The target was a cobalamin adenosyltransferase-like domain-containing protein from Sulfolobales. Its site combined a largely hydrophobic loop, neighbouring helices bearing several arginines, and a C-terminal stretch of aliphatic and aromatic side chains.

Target sequence: MFTKKGDSGETDVIRKRVGKDSPLVNFLGDLDELNSFLGLAYLRTKWDDMRNDIGRMQDEIFIIGEDASTGSNKVNQDFVKWIEERTIEYRKETGPVRLFVIPGGSESGASIHVARAVCRRVERNAVKYSKELEPFNKWIIVYLNRASSMLFSMATASNKRDNVQERIHDIGRYF

Starting minibinder: MKVDYSKLKTLEDVIEALKERFPDADEDVIRDGANYAANAIKNAGFSEAEFLKRVYQNVEFGLDMYGPV

Modelled complex:
């Protein structure tokens, strides 16, 4: 809820007092940001298998938020197993991810890479928040870790399907 | 704690050290990264010790920045 300045002048700073934000509110905001970038990736990606995977991930992010809010433990090993299985399938298509890829490519590949990078930040923040939100379901952190891996492989697969050559950082440039 | 670079005598030693440092990373990703980095700098004139150190450092950077860790 936002506060109009005229209504509660001191409280719109108070309402936006991010120092009063709980770790839970910050985590839910991170999930919303990740989910929003997944929505962009969904828009930019034309292949049904990738769209289905992104869409399922977006739905599961709501489950993650609910789990973190209530302690339901709905996020479990089966969530992670699904991501791992999908990652394996993309890697059959592409081979192992390349560490020195410059993130980008087609509109699909580039947008998936943005979501991947945001997912990595959300995971790091989830580790921090978990220490203040006990109990905190540790499967959520495993899920976020595996999700960033799936998104990397998906971005590579997307670029391959679009016939976009991934650019590789030239490690030898200085020598 | 930093890796002890003096223990790195072969490219396989580099890969094993990276697996220990990043236990959740995919071994195939580590191997691909190490082979790429080694090939990229093999003609730079480094001693064997410096070559292996630089391969390790480049893969470590990649895993910290681009791979799941």
């Amino acid at each position: 809820m936002f506060t109009k300045k005229g209504d509660s002048g001191e409280t719109d700073v108070i309402r936006k007092r991010v120092g009063k934000d709980s770790p839970l509110v910050n985590f839910l905001g991170d999930l919303d940001e990740l989910n929003s970038f997944l929505g962009l990736a969904y828009l930019r990606t034309k292949w049904d298998d990738m769209r289905n995977d992104i869409g399922r991930m977006q739905d599961e992010i709501f489950i993650i938020g609910e789990d973190a809010s209530t302690g339901s433990n709905k996020v479990n090993q089966d969530f992670v197993k699904w991501i791992e299985e999908r990652t394996i399938e993309y890697r059959k298509e592409t081979g192992p991810v390349r560490l020195f890829v410059i993130p980008g490519g087609s509109e699909s590949g580039a947008s998936i890479h943005v979501a991947r990078a945001v997912c990595r930040r959300v995971e790091r923040n989830a580790v921090k928040y978990s220490k203040e939100l006990e109990p905190f379901n540790k499967w959520i952190i495993v899920y976020l870790n595996r999700a960033s891996s799936m998104l990397f492989s998906m971005a590579t697969a997307s670029n391959k399907r679009d016939n976009v050559q991934e650019r590789i950082h030239d490690i030898g440039r200085y020598f | 704690m930093k890796v002890d670079y003096s223990k790195l005598k072969t490219l396989e030693d580099v890969i094993e050290a990276l697996k220990e440092r990043f236990p959740d990373a995919d071994e195939d990703v580590i191997r691909d990264g190490a082979n790429y980095a080694a090939n990229a700098i093999k003609n730079a004139g480094f001693s064997e010790a410096e070559f292996l150190k630089r391969v390790y450092q480049n893969v470590e950077f990649g895993l910290d920045m681009y791979g799941p860790v």

All structures and binding outcomes described here came from computation, and none was measured. The binder had 69 residues, so every higher residue number below belongs to the target. At the outset, binder helices 2 and 3 lay against the target loop from Pro96 to Pro103 and reached Ile171 and Phe175. Each mutant was built on the template, meaning the best design up to that point.

Leu63Phe + Tyr66Gln was predicted to bind better and became the template. In helix 3, Tyr66 had rested against Leu99, Pro103 and Phe152, whereas glutamine kept Phe152 and hydrogen-bonded to the backbone of Phe100 and Val101. Position 63 touched Leu99 either way. An amide suits exposed loop backbone, though the two changes were not tested separately.

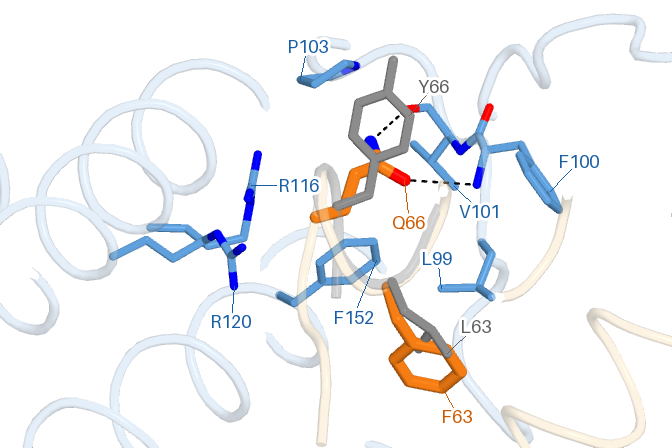
Leu63Phe + Tyr66Gln near Leu99, Phe100, Val101 and Phe152, with old side chains gray, new ones orange and target residues blue. Each close-up shows one of several predicted models, with close polar atoms joined by dashes; the text goes by what most predictions agree on, which may be fewer bonds.

With Asp32Lys + Gly67Arg + Val69Tyr, predicted affinity fell steeply, and no reliable binding mode emerged. Asp32 in helix 2 had formed a salt bridge with Arg98, while Gly67 and Val69 in the binder's tail had lain by Arg120 and Arg91, respectively. Placing positive charges near arginines was a plausible cause.

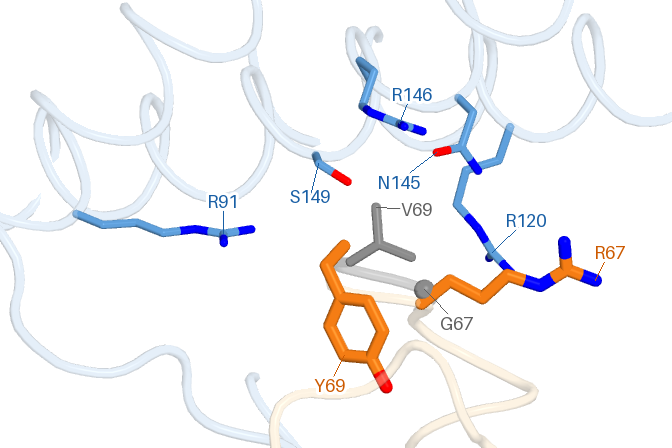
Gly67Arg and Val69Tyr with target Arg91, Arg120 and Ser149.

Gly62Leu was strongly disfavored by the calculation. This helix 3 glycine had only grazed Leu99 and Phe100, and with leucine the binder could not be placed with confidence. There was probably too little room for so large a side chain.

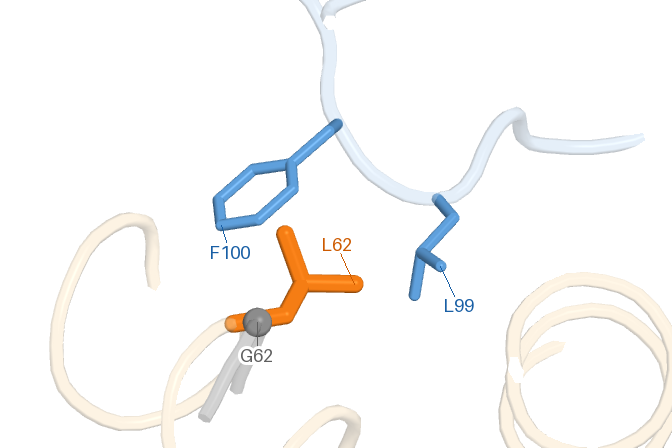
Gly62Leu beside target Leu99 and Phe100.

Arg54Lys + Asn58Leu raised predicted affinity, and both changes were kept. These helix 3 positions had been making only marginal contact. Now Lys54 leaned on Phe175, Leu58 met Ile171 and Phe175, and nearby Phe61 engaged Phe100. Replacing a polar amide with leucine likely suited this greasy patch, although the gain belonged to the pair.

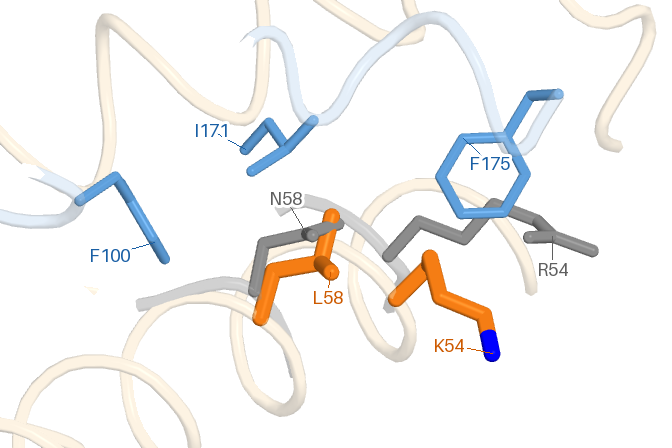
Arg54Lys + Asn58Leu with target Phe100, Ile171 and Phe175.

Gln66Phe was predicted to bind worse. The ring lay against Phe100 and the main-chain hydrogen bond to Arg116 survived, but the side-chain bonds to the backbone of Phe100 and Val101 were gone. Asp32 also traded its Arg98 salt bridge for contacts with Pro96 and Val97. Aromatic packing apparently could not replace the glutamine's polar grip.

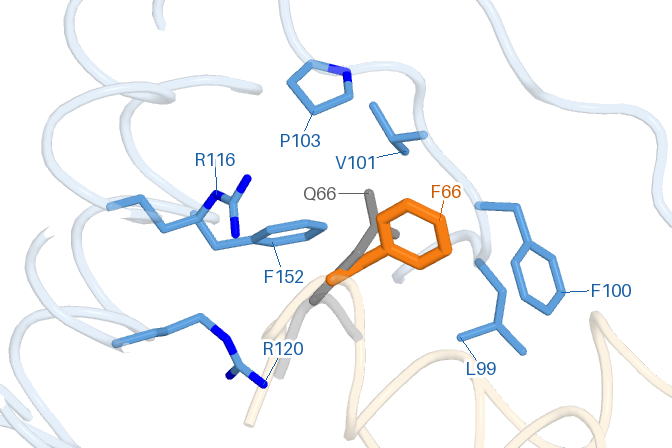
Gln66Phe among target Phe100, Val101, Arg116 and Phe152.

The calculation disfavored Gly33Gln + Leu58Ile. Gln33 reached from helix 2 to Arg98 and Leu99, bonding to the latter's backbone, where glycine had contributed little. However, binder residues Asp28, Val29 and Tyr36 lost packing, and position 58 exchanged Ile171 for Phe100. Either crowding at 33 or the altered branching at 58 could have been responsible.

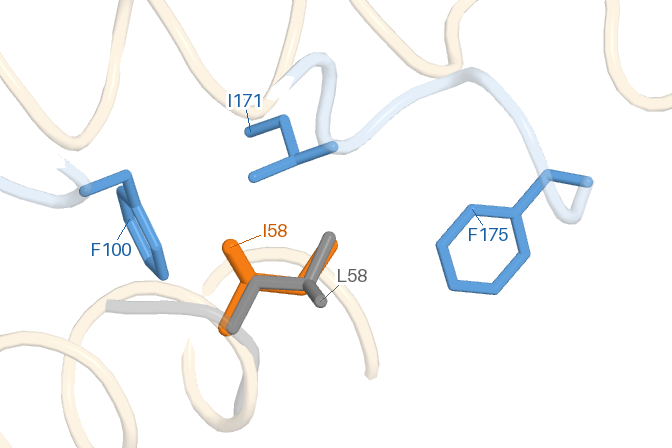
Leu58Ile with target Phe100, Ile171 and Phe175.

Predicted affinity fell with Lys54Gly + Met65Ile. Glycine gave up the contact with Phe175, Phe61 came away from Phe100, and position 65 only brushed Arg120 before and after. Both new residues favor helix less than those they replaced, so helix 3 may also have suffered.

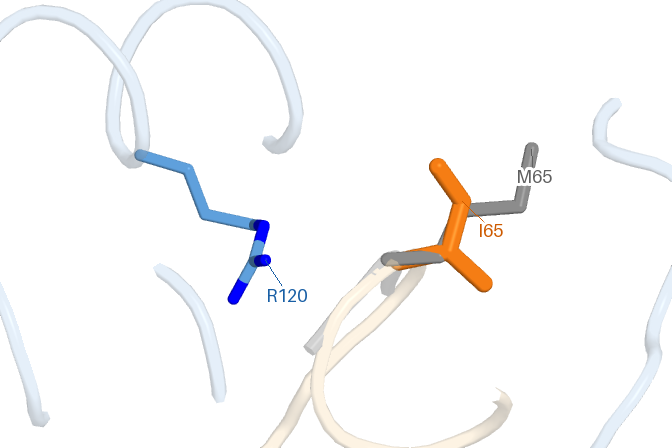
Met65Ile near target Arg120.

Tyr36Val + Asp64Leu + Gly67Ser was predicted to bind far worse. Tyr36 in helix 2 had spanned Phe100, Ile168 and Ile171 and hydrogen-bonded to the His169 backbone, but valine reached only Phe100. Leu64 retained the main-chain bond to Arg120, and Ser67 settled against that arginine, while Gln66 lost its bond to Arg116. The missing ring was one suspect and the side chain at 67 another.

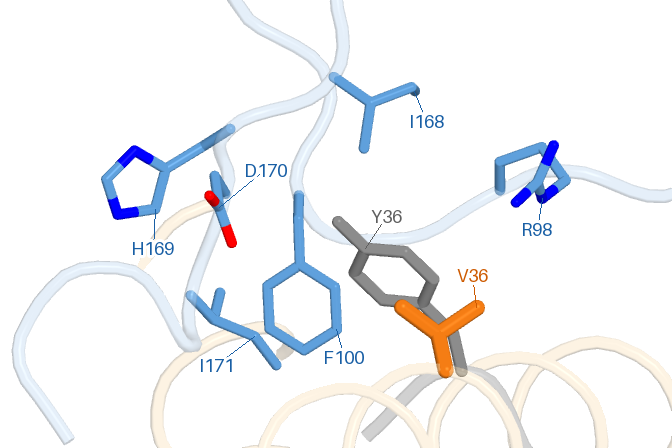
Tyr36Val with target Phe100, Ile168, His169 and Ile171.

Asp24Gln lowered predicted affinity. This loop aspartate had formed a salt bridge with Arg146, which neutral glutamine scarcely reached, and Val69 also lost its backbone bond to Arg91. The negative charge seemed to be useful here.

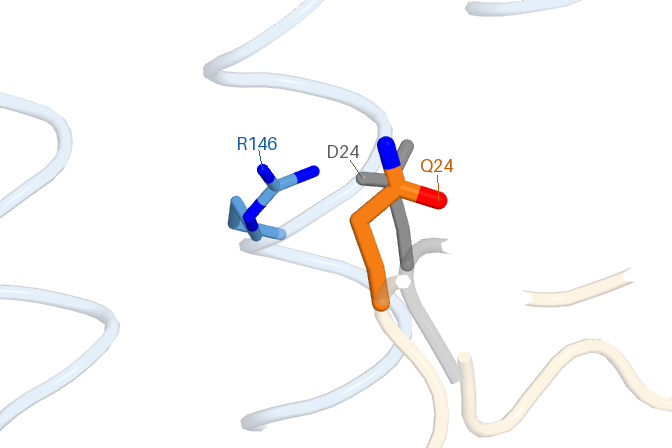
Asp24Gln beside target Arg146.

Ala37Val was favored by the calculation and carried forward. The helix 2 alanine had skimmed Ile171, and valine made equally slight contact with Leu99 and Phe100. Asp32 exchanged its Arg98 salt bridge for packing on Pro96 and Val97 and a bond to the Val97 backbone. The same shift had accompanied the disfavored Gln66Phe, so the contacts did not clearly explain the gain.

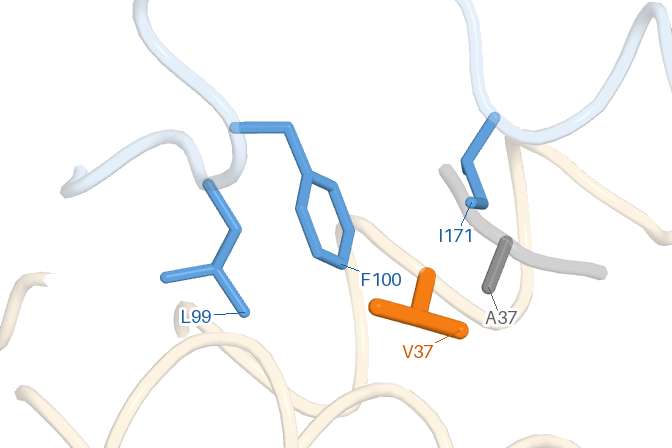
Ala37Val with target Leu99, Phe100 and Ile171.

With Tyr36Phe, predicted affinity rose, giving a new template. By then the tyrosine lay on Arg98 and Leu99 and no longer bonded to His169. Phenylalanine held those contacts and added Ile168, suggesting that the ring was the useful part and sat better among nonpolar groups without its hydroxyl.

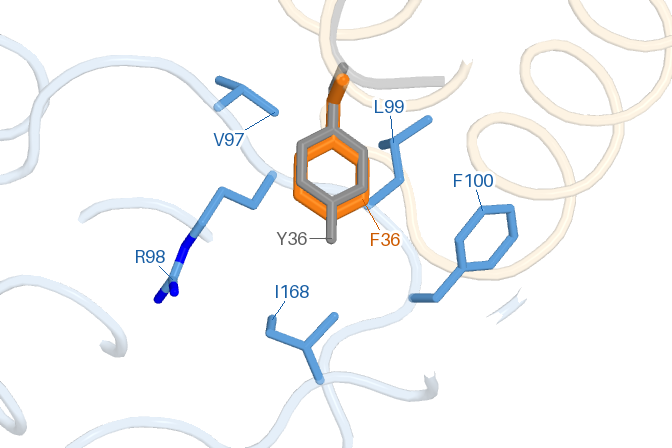
Tyr36Phe near target Arg98, Leu99 and Ile168.

Gly62Ala left predicted affinity essentially unchanged and was not retained. The methyl group nestled against Leu99 and Phe100, and Ile171 gained contacts from helix 2 while losing Leu58. The position seemed to have room for alanine, though not for the earlier leucine.

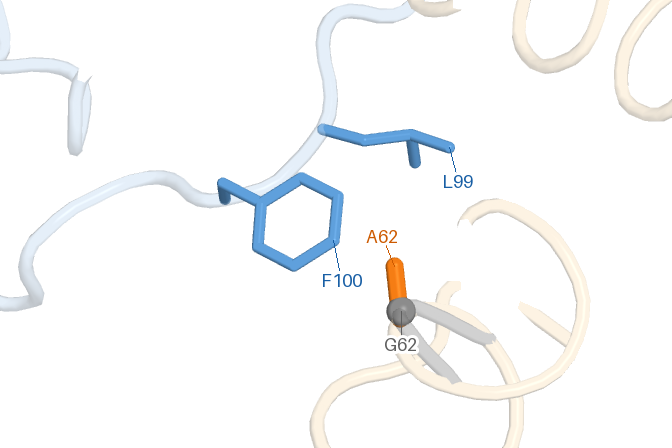
Gly62Ala beside target Leu99 and Phe100.

Leu58Trp + Val59Met was predicted to bind much worse. Tryptophan added Phe100 to the existing Ile171 and Phe175 contacts, and position 59 stayed on Leu99. On helix 2, however, Asp32 left Val97 for its old salt bridge and Phe36 lost Arg98. Extra bulk on helix 3 may have shifted how the neighbouring helix sat.

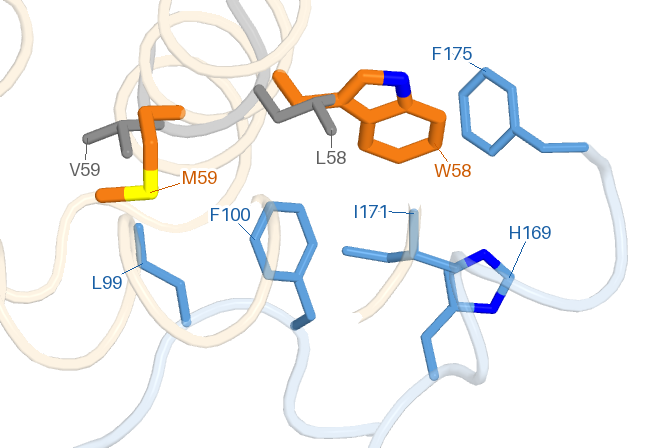
Leu58Trp + Val59Met with target Leu99, Phe100, Ile171 and Phe175.

Predicted affinity fell sharply with Phe61Gln. The ring had packed against Phe100, whereas glutamine found no lasting partner, and Asp32 again moved from Val97 to Arg98. This single change argued for a hydrophobic side chain at this point on helix 3.

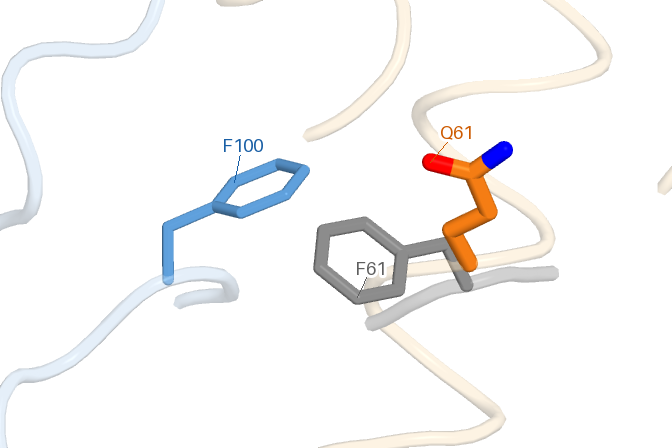
Phe61Gln beside target Phe100.

Gly67Pro was heavily disfavored by the calculation. Proline made closer contact with Arg120 than glycine had, but backbone hydrogen bonds from Phe63 to Arg120, Gln66 to Arg116 and Pro68 to Ser149 disappeared. The tail probably needed a conformation open to glycine and closed to the rigid proline ring.

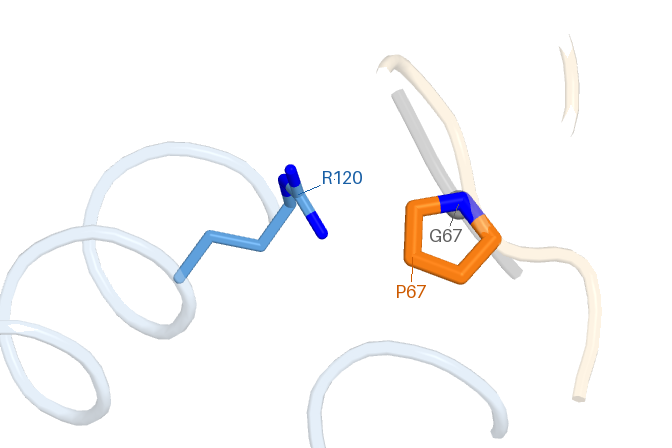
Gly67Pro near target Arg120.

Ala44Leu + Phe61Met + Phe63Leu was predicted to bind better and became the template. In the loop after helix 2, Leu44 covered Phe175, which alanine had hardly reached. Met61 kept Phe100 and added Tyr174, while position 63 returned to leucine with its contacts intact. Val37, Ala40 and Ile41 took over Ile171 from Leu58. Broader coverage of the target's C-terminal residues was a likely reason, but no single change could be credited.

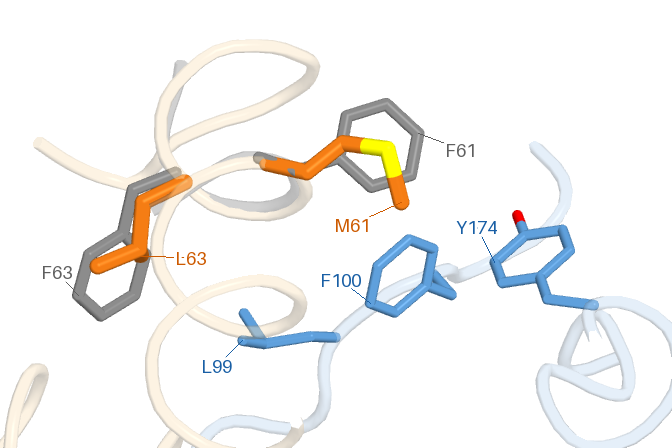
Phe61Met and Phe63Leu with target Leu99, Phe100 and Tyr174.

Lys54Ser was predicted to bind about equally well, so lysine stayed. Serine still touched Phe175, although Leu44 no longer did. Neither length nor positive charge appeared essential at 54.

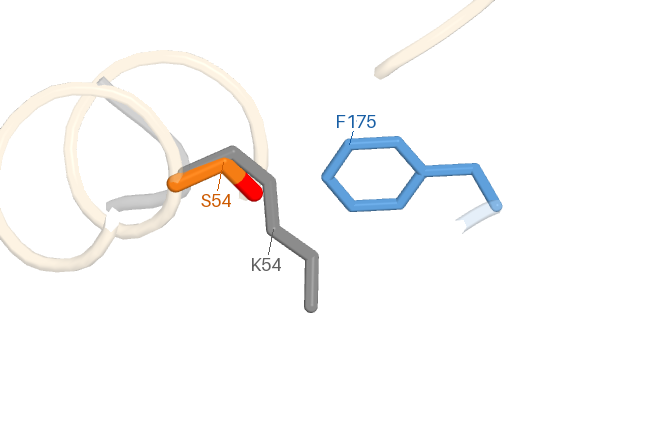
Lys54Ser beside target Phe175.

Phe36Gln + Pro68Phe caused a large fall in predicted affinity. Gln36 gained a bond to the Leu99 backbone but lost Ile168, and in the tail Phe68 kept Val97 and Phe152 while swapping Ser149 for Leu99. Val59 lost Leu99, and Leu63 lost its backbone bond to Arg120. Removing the aromatic ring, replacing the compact proline, or both could have unsettled the fit.

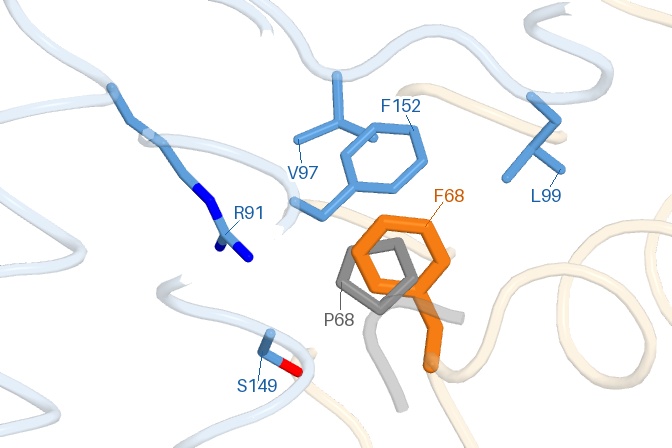
Pro68Phe among target Val97, Leu99, Ser149 and Phe152.

The best design therefore carried Tyr36Phe + Ala37Val + Ala44Leu + Arg54Lys + Asn58Leu + Phe61Met + Tyr66Gln. It was predicted to bind far better than the starting design, with a confidently modelled interface.

Final sequence: MKVDYSKLKTLEDVIEALKERFPDADEDVIRDGANFVANAIKNLGFSEAEFLKKVYQLVEMGLDMQGPV

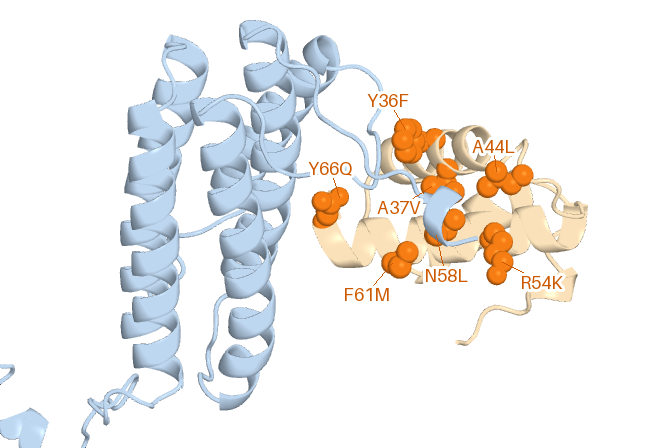
The whole final complex, with the target pale blue, the binder pale orange and side chains that differ from the start as orange spheres.

For this target, the predictions favored a hydrophobic binder face over Leu99, Phe100 and the stretch from Ile168 to Phe175. That meant phenylalanine at 36, valine at 37 and a nonpolar side chain at 61, with leucines at 44 and 58 supported only as parts of combined changes. They also favored specific polar partners: glutamine at 66 for the loop backbone, aspartate at 24 for Arg146, and glycine at 67 amid the main-chain bonds to Arg116 and Arg120. Position 54 accepted lysine or serine, and 62 accepted glycine or alanine.

The predictions argued most clearly against bulk at 62, glutamine at 61 and proline at 67. With less certainty about the individual changes, they also went against added positive charge near the target's arginines, larger residues at 58 and 59, and loss of the aromatic ring at 36.